# Residue replacements in a nanobody against the phospholipase C epsilon-1 C2 domain

The target was the C2 domain of 1-phosphatidylinositol 4,5-bisphosphate phosphodiesterase epsilon-1 from Caenorhabditis elegans.

Target sequence: LLYNKFLPLSKDIAGHSALLLNLTIISGQHVYPNTHYASLYVEIEVIGIHNDCVREKSKVVQRNSVNPIWNHTTQLRIACVDLAFLRIAVCDSGQNGRVVAHRVVPVKCIRPGFRHLPLRTPTNLPI

Starting nanobody, numbered sequentially along the chain: DVQLQASGGGSVQAGGSLRLSCVASQNVSTFLYVGWYRQVPGSQRERVALIIDEFIEYAGSVEGRFTISRDNAKNSIYLQMNNLKPEDSAVYYCRARDRNSYWGQGTQVTVSS

A model of the two together, with the target as the first chain:
């Protein structure tokens, strides 16, 4: 699972500009150990102060749970970085959005560039 | 549907302690995250403590004095509040989140000087 960001930091937190996180969820690799043909999407969530909270979904990749490619790009406005967490979840469209794997990272720890994000089961066991 | 029942609030003098409890109608380990929030009249609710995955986070104003925990066997979330200050006076709400967000009914904490 890979993502890339460009962070045009506009620091004036007093309401003139916002911190932008440009995030692309490119693809997954072996994200669902017990099946090869699930139809998967990615859910992106920011958990932080009330105004920073968002949740959005990628397109569904049909019947490929081995190496789905989403290429989902989003801009996330985050006013209070110190309190924010980014949650990336892989969800099974065929099971009403059941979360197959996820990872939570503190936003302040995210670095720009190309990254592999190791995922865990919903009970936080490594995949 | 998920229900949260908050309790443990009350009045205490500054420097005292209280322990808040929040009992859930289902296993608390099934939530994506759990937390405690507080609100004074005229302000928005503020996050006081959060458990999300391996992370536990506190608001700076309570760090070192408050401890969040959960007990999966009792389906409960706790907030241990030590060395209470008058500015900690508020209604405290527990929160649990799966795909939906669930809130307790709130419990009043009043700290007098």
């Amino acid at each position: 699972l890979l993502y890339n960001k460009f962070l045009p930091l506009s620091k004036d937190i007093a309401g003139h500009s916002a911190l932008l996180l440009n995030l692309t969820i490119i693809s997954g690799q072996h994200v669902y150990p017990n099946t090869h043909y699930a139809s998967l999407y990615v859910e992106i969530e920011v958990i932080g102060i009330h105004n920073d909270c968002v949740r959005e979904k990628s397109k569904v990749v049909q019947r490929n749970s081995v190496n789905p490619i989403w290429n989902h790009t989003t801009q996330l406005r985050i006013a209070c970085v110190d309190l924010a967490f980014l949650r990336i979840a892989v969800c099974d469209s065929g099971q009403n959005g059941r979360v197959v794997a996820h990872r939570v990272v503190p936003v302040k720890c995210i670095r720009p560039g190309f990254r592999h994000l190791p995922l865990r089961t919903p009970t936080n066991l490594p995949i | 549907d998920v229900q949260l029942q908050a309790s443990g609030g009350g009045s205490v003098q500054a420097g005292g302690s209280l322990r808040l409890s929040c009992v859930a109608s289902q296993n608390v380990s099934t939530f994506l995250y759990v937390g405690w929030y507080r609100q004074v009249p005229g302000s928005q609710r503020e996050r006081v403590a959060l458990i999300i995955d391996e992370f536990i986070e506190y608001a700076g104003s309570v760090e070192g004095r408050f401890t969040i925990s959960r007990d999966n066997a009792k389906n409960s979330i706790y907030l241990q509040m030590n060395n209470l200050k008058p500015e900690d006076s508020a209604v405290y709400y527990c929160r649990a989140r799966d795909r939906n967000s669930y809130w307790g009914q709130g419990t009043q904490v009043t700290v007098s000087s």

All structures and effects described here were computed, and none was confirmed by experiment.

## Tyr33Asn + Glu54Ile

For this binder, Tyr33Asn + Glu54Ile was predicted to hinder binding severely. In the starting design, Tyr33 of CDR1 lay against target Ile47, and Glu54 of CDR2 formed a salt bridge with target Arg120. The variant could not be placed reliably on the target. Loss of either the aromatic surface or the charge could have been responsible, and the starting design remained the parent.

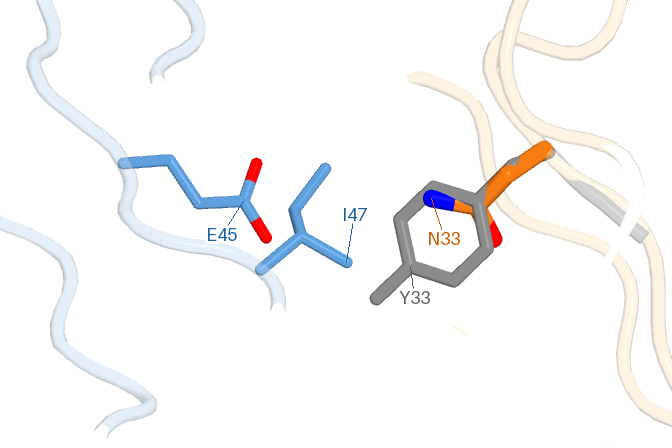
Tyr33Asn is shown with the old side chain in gray, the new one in orange, and target Glu45 and Ile47 in blue. Each close-up shows one of several predicted models, with close polar atoms joined by dashes; the description keeps to bonds found in a majority of the models.

## Leu32Phe

On this prediction, Leu32Phe would make binding stronger. Leu32 in CDR1 had contacted target Arg87, whereas the phenylalanine reached both Arg87 and target His102. A broad aromatic ring probably suited the flat guanidinium and imidazole groups. Elsewhere, binder Ile52 gained contact with target Ile47, while binder Leu50 left target Phe85 and binder Asp53 lost its hydrogen bond to target Asn124. The variant became the parent.

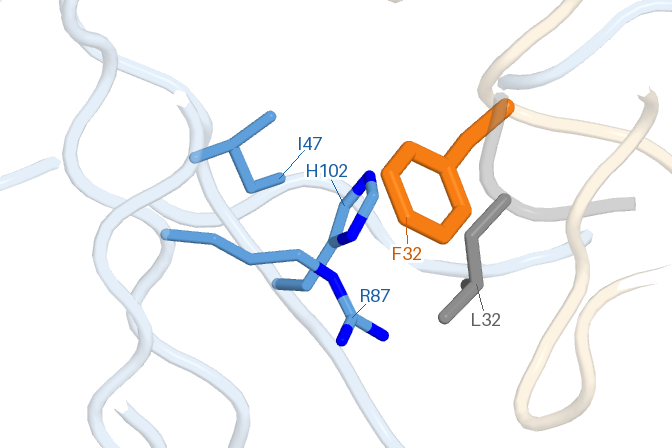
Leu32Phe is shown with target Ile47, Arg87 and His102.

## Phe55Tyr

The Phe55Tyr variant was expected to bind about as well as the parent. Phe55 in CDR2 rested on a hydrophobic patch formed by target Phe85, Val104 and Pro106. Tyrosine kept Phe85 and Pro106 but lost Val104, and binder Arg99 gained a hydrogen bond to the backbone of target Asn96. The added hydroxyl appeared to be tolerated without benefit, and the replacement was not adopted.

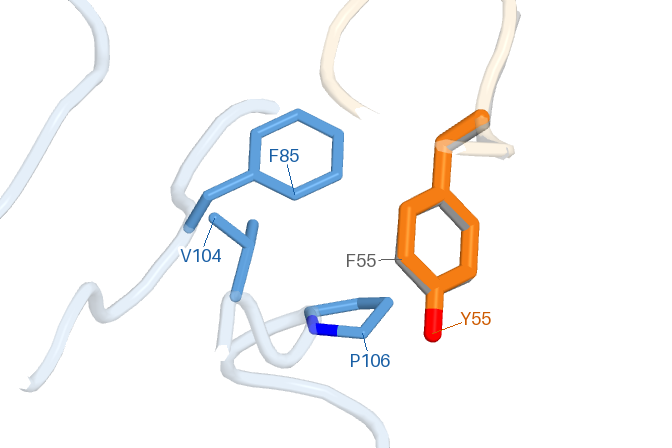
Phe55Tyr is shown with target Phe85, Val104 and Pro106.

## Glu57Asn

Glu57Asn helped binding in the model. Like the glutamate, Asn57 in CDR2 contacted target Phe85, but it also formed a hydrogen bond to the backbone of target Asp82. A neutral amide can donate hydrogen bonds and may have fitted better than a carboxylate beside this acidic residue. Binder Gln44 met target His50 and binder Leu50 returned to target Phe85, although binder Ile52 left target Ile47. Asn57 was carried forward.

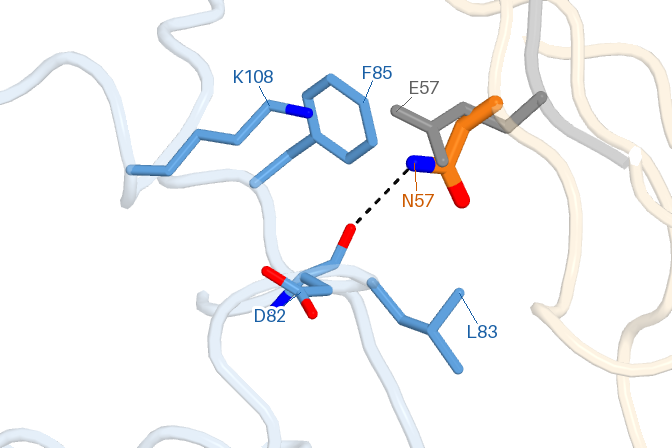
Glu57Asn is shown with target Asp82, Leu83, Phe85 and Lys108.

## Thr30Ser + Arg99Gln

As computed, Thr30Ser + Arg99Gln would strengthen binding. Thr30 in CDR1 had no persistent partner, and serine only grazed target Thr123. In CDR3, Gln99 preserved the arginine's contact with target Arg98 and also reached target Val99, hydrogen bonding to its backbone. That bond and the removal of a positive charge beside a target arginine offered a plausible explanation, but neither replacement was tested alone. Both entered the parent.

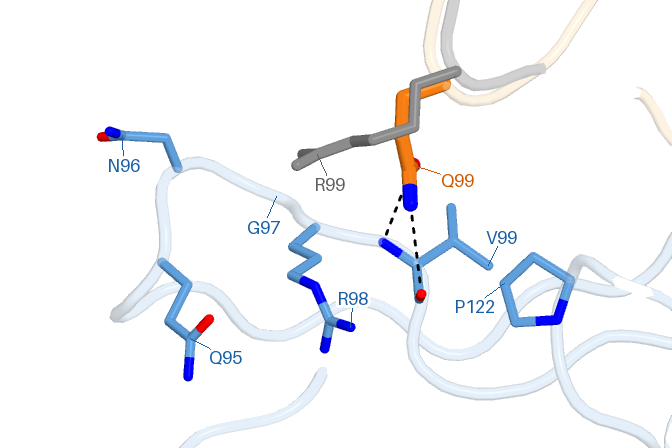
Arg99Gln is shown with target Asn96, Gly97, Arg98 and Val99.

## Asp53Ser + Phe55Met

The Asp53Ser + Phe55Met variant was predicted to bind less well. Binder Asp53 had hydrogen bonded to target His102 and contacted target Val104 and Asn124; serine retained only Val104. Binder Met55 stayed on target Phe85 and Pro106 but no longer reached Val104. The missing hydrogen bond, the missing ring or both may have mattered, and the parent was retained.

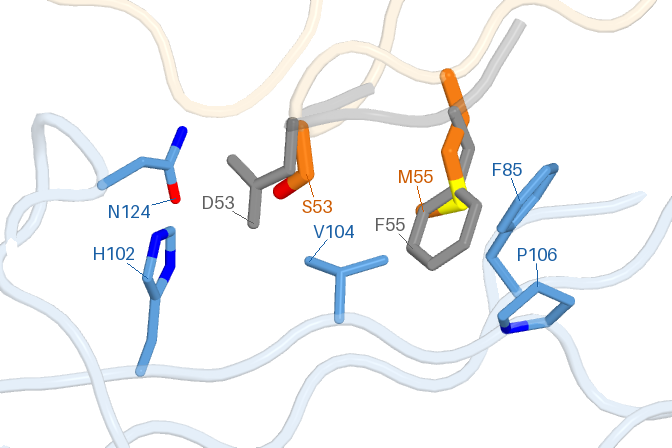
Asp53Ser and Phe55Met are shown with target Phe85, His102, Val104, Pro106 and Asn124.

## Tyr58Lys

Tyr58Lys greatly hindered predicted binding. Tyr58 in CDR2 had only brushed target Leu83, and lysine found no lasting partner, so direct contacts did not explain the size of the effect. Neighbouring interactions shifted, however. Binder Arg47 exchanged its hydrogen bond to the Leu83 backbone for simple packing, and binder Gln44 and Leu50 lost target His50 and Phe85, respectively. New contacts from binder Phe32 to target Ile47 and from binder Gln99 to target Glu43 did not compensate. The tyrosine, which was kept, may have supported this side of the nanobody.

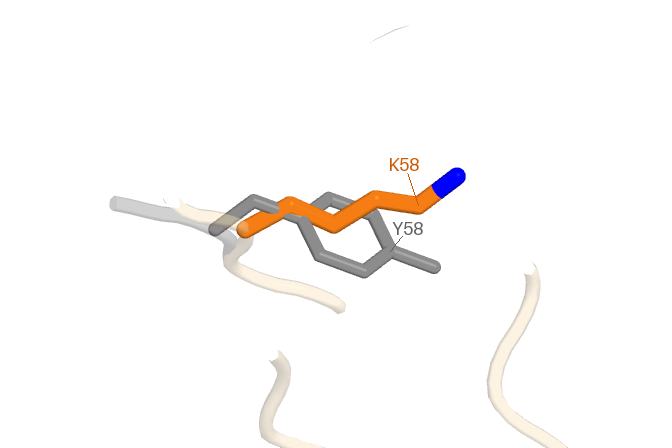
Tyr58Lys is shown with no target residue near enough to be drawn.

## Arg97Gln

On this prediction, Arg97Gln would make binding much weaker. Arg97 in CDR3 formed a salt bridge with target Glu45 while lying close to the like charges of target Arg55 and Arg87. With neutral glutamine, no reliable binding arrangement emerged. The salt bridge therefore seemed to outweigh any repulsion, and Arg97 stayed.

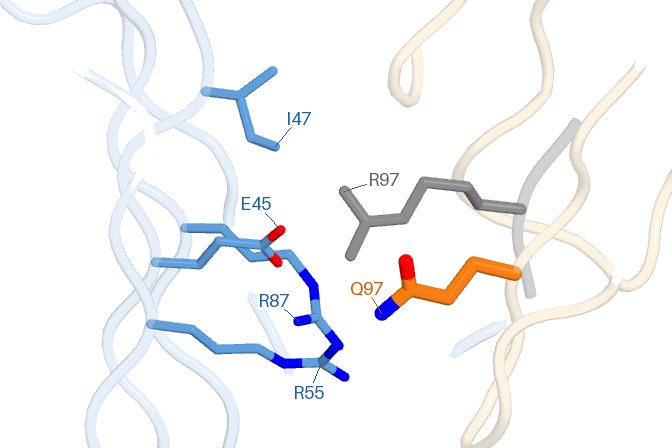
Arg97Gln is shown with target Glu45, Ile47, Arg55 and Arg87.

## Leu50Pro + Phe55Lys

The Leu50Pro + Phe55Lys variant was expected to bind far worse. Both original CDR2 residues had contacted target Phe85, with binder Phe55 also covering target Val104 and Pro106. The variant's position on the target was uncertain. Proline could have distorted the binder's backbone, and lysine would have brought a charge to a hydrophobic patch. The pair was discarded.

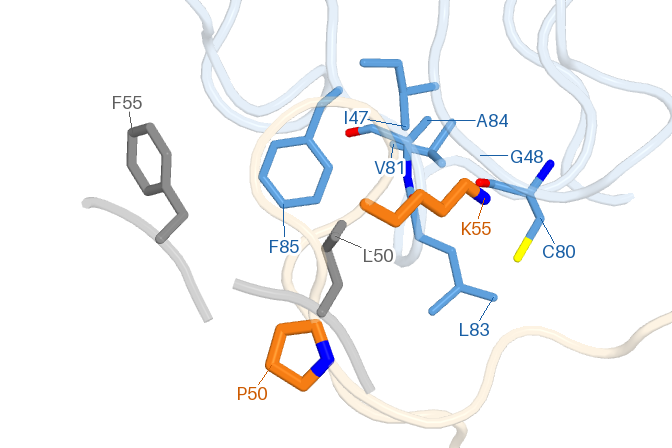
Leu50Pro and Phe55Lys are overlaid on the parent's pose, near target Ile47, Leu83, Ala84 and Phe85.

## Ser30Thr + Arg97Tyr

For this binder, Ser30Thr + Arg97Tyr strongly hindered modelled binding. Binder Thr30 gave up the marginal contact with target Thr123. Binder Tyr97 lay against target Glu45 and hydrogen bonded to it and to target Arg55, but these bonds apparently could not replace the salt bridge. Binder Asp53 also lost its bond to target His102, and binder Gln99 lost its contact with target Arg98 and its bond to target Val99. Neither replacement was kept.

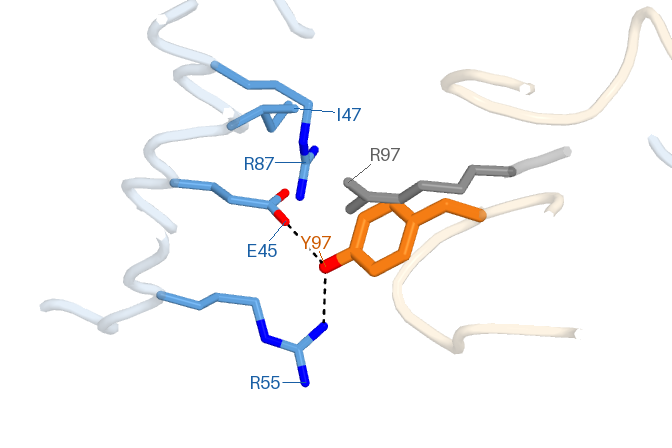
Arg97Tyr is shown with target Glu45, Ile47, Arg55 and Arg87.

## Phe55Tyr + Asn100Gly

According to the model, Phe55Tyr + Asn100Gly would make binding stronger. Binder Tyr55 again held target Phe85 and Pro106 without Val104, and binder Gln99 lost contact with target Arg98. Position 100 in CDR3 had no stable target partner before or after, so the contacts did not account for the gain. Because Phe55Tyr alone had been neutral in an earlier parent, glycine may have eased the conformation of CDR3, although it was not tested separately. This variant became the parent.

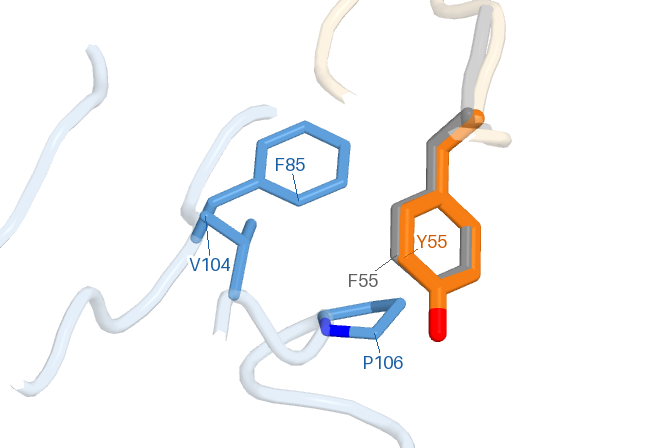
Phe55Tyr is shown beside target Phe85, Val104 and Pro106.

## Arg97Glu

The Arg97Glu variant was computed to bind much more weakly. The replacement reversed the charge that had paired with target Glu45, and no dependable complex was obtained. Nearby target Arg55 and Arg87 evidently did not make this a suitable place for an acid. The parent was unchanged.

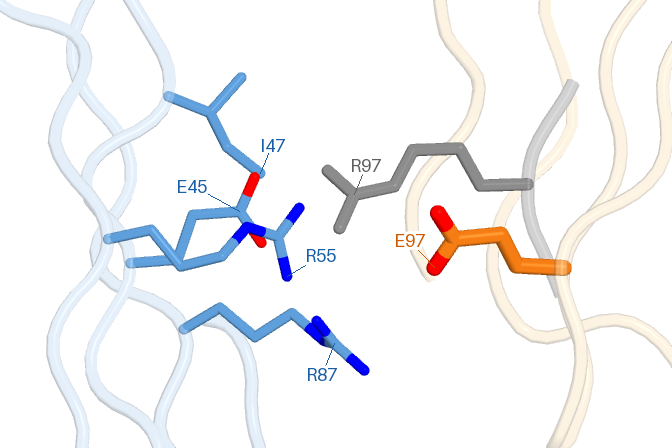
Arg97Glu is shown with target Glu45, Ile47, Arg55 and Arg87.

## Arg97Lys

Arg97Lys was predicted to hinder binding greatly. Lysine preserved the salt bridge with target Glu45 and remained near target Arg55, though no longer near Arg87. Binder Asn57 lost target Asp82 and Leu83, and binder Gln44 lost target His50, while binder Phe32 and Ile52 gained target Ile47 and binder Asp53 gained target Asn124. Positive charge alone thus seemed insufficient. Arginine was retained; its reach and planar guanidinium group may have kept the wider interface aligned.

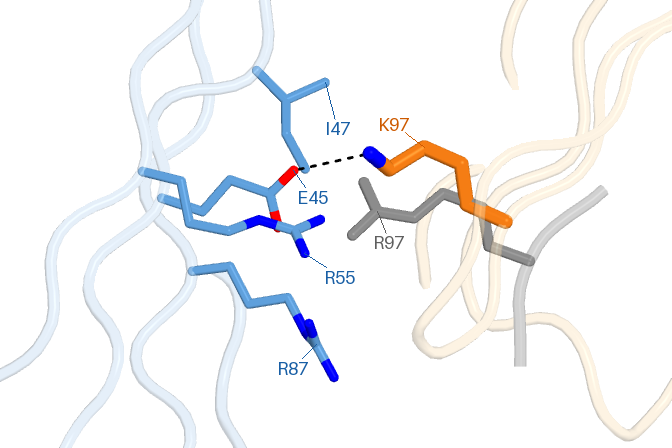
Arg97Lys is shown with target Glu45, Ile47, Arg55 and Arg87.

## Asp53Glu + Arg97Leu

On this prediction, Asp53Glu + Arg97Leu would make binding far weaker. The nanobody adopted a different pose, in which Leu97 lay against target Ile47, Phe85 and Val104 and the salt bridge to target Glu45 was gone. Binder residue 53 left target His102 and Val104 for a glancing contact with target Lys108. The new hydrophobic packing apparently did not make up for the original arrangement, and the variant was dropped.

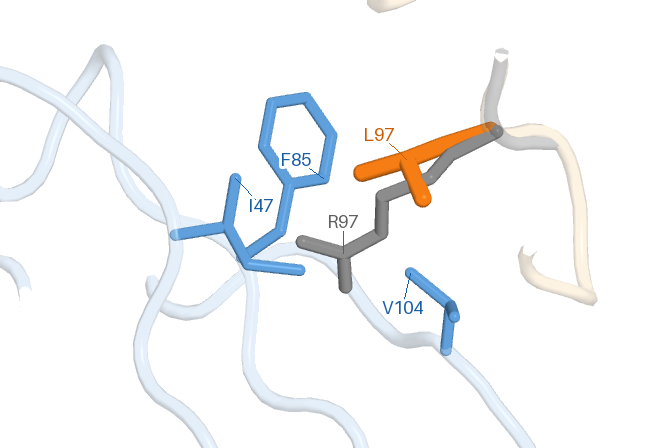
Arg97Leu is shown with target Ile47, Phe85 and Val104, with the parent overlaid on the variant's pose.

## Ile52Leu + Tyr55Phe

The Ile52Leu + Tyr55Phe variant was expected to bind worse. Leu52 in CDR2 kept the isoleucine's contacts with target Phe85 and Val104 and added target Ile47, while binder Phe55 regained Val104. However, binder Leu50, Asp53 and Asn57 lost their packing against target Phe85, Val104 and Leu83, respectively. The local gains may have come at the expense of the surrounding fit. Ile52 and Tyr55 remained in the parent.

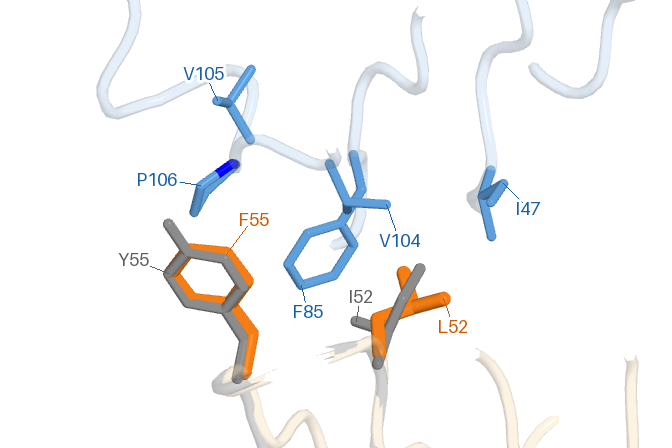
Ile52Leu and Tyr55Phe are shown with target Ile47, Phe85, Val104, Val105 and Pro106.

## Phe32Leu + Gln99Arg

Phe32Leu + Gln99Arg, which restored the starting residues at both positions, sharply hindered predicted binding. Binder Leu32 kept target Arg87 but lost His102. Binder Arg99 hydrogen bonded to the backbone of target Asn96 in place of Val99. In addition, binder Asp53 switched its hydrogen bond from target His102 to Asn124, and binder Glu54 lost a salt bridge with target Arg103. The result agreed with the earlier variants at these positions, and neither reversal was adopted.

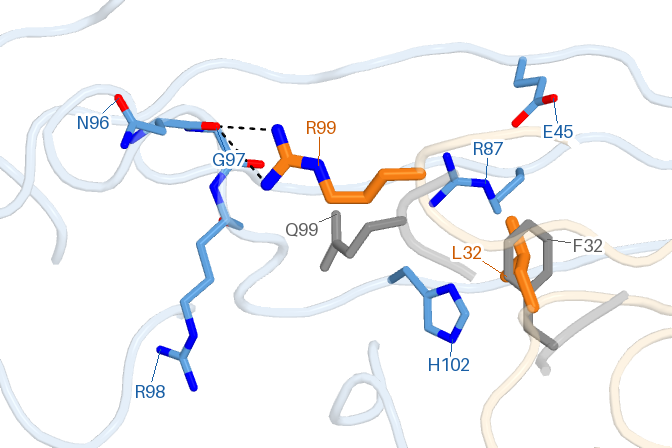
Phe32Leu and Gln99Arg are shown with target Arg87, Asn96, Arg98 and His102, with the parent overlaid on the variant's pose.

## Asp53Glu

As modelled, Asp53Glu would leave binding about the same. The longer acid kept the hydrogen bond to target His102 and the contact with target Val104, although binder Glu54 lost its salt bridge with target Arg103. This tolerance pointed to Arg97Leu as the main liability in Asp53Glu + Arg97Leu. The parent kept Asp53.

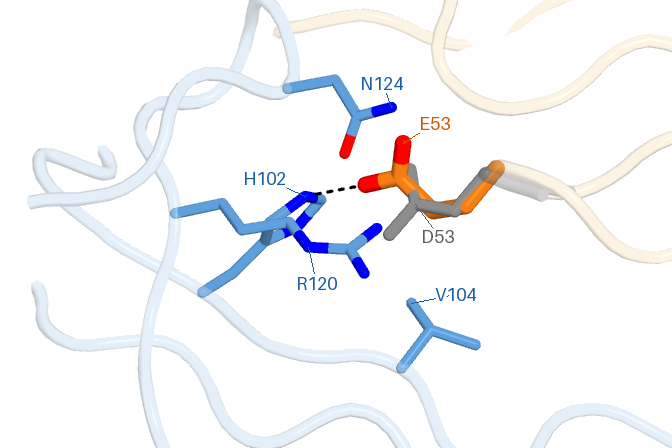
Asp53Glu is shown with target His102, Val104, Arg120 and Asn124.

## Thr30Ser + Leu32Phe + Phe55Tyr + Glu57Asn + Arg99Gln + Asn100Gly

The best design carried these six replacements. It was predicted to bind far better than the starting nanobody, and its interface was modelled with confidence.

Final sequence: DVQLQASGGGSVQAGGSLRLSCVASQNVSSFFYVGWYRQVPGSQRERVALIIDEYINYAGSVEGRFTISRDNAKNSIYLQMNNLKPEDSAVYYCRARDQGSYWGQGTQVTVSS

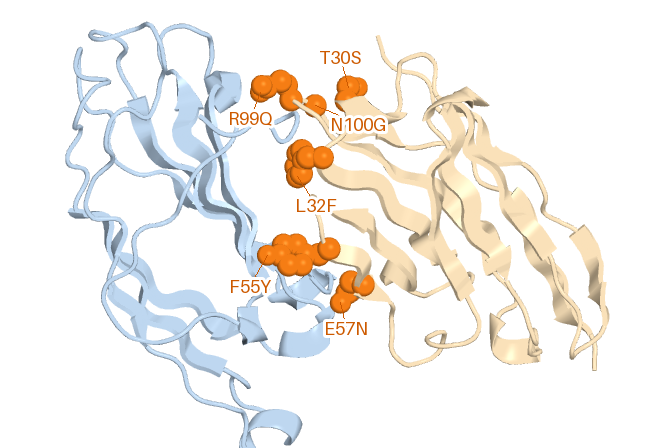
The whole final complex is shown with the target in pale blue, the binder in pale orange and the side chains that differ from the start as orange spheres.

The predictions most clearly favored arginine at binder position 97, paired with target Glu45. They also favored hydrophobic cover for target Phe85, Val104 and Pro106, supplied by binder Leu50, Ile52 and an aromatic ring at 55. Around this core, the preferred binder residues were phenylalanine at 32 against target Arg87 and His102, either acid at 53 for a hydrogen bond to His102, and asparagine at 57 for the backbone of target Asp82. Binder Gln99, bonded to the backbone of target Val99, was favored together with Ser30, as was Gly100 together with Tyr55. Framework Gln44 and Arg47 extended the interface to target His50 and Leu83.

The predictions argued against every replacement tried for binder Arg97, even lysine, and against lysine in place of binder Tyr58 despite its minimal contact. Paired replacements that removed the ring at binder position 33 or 55 also fared poorly. Added contacts were generally not favored when they came with the loss of the surrounding hydrogen bonds and packing.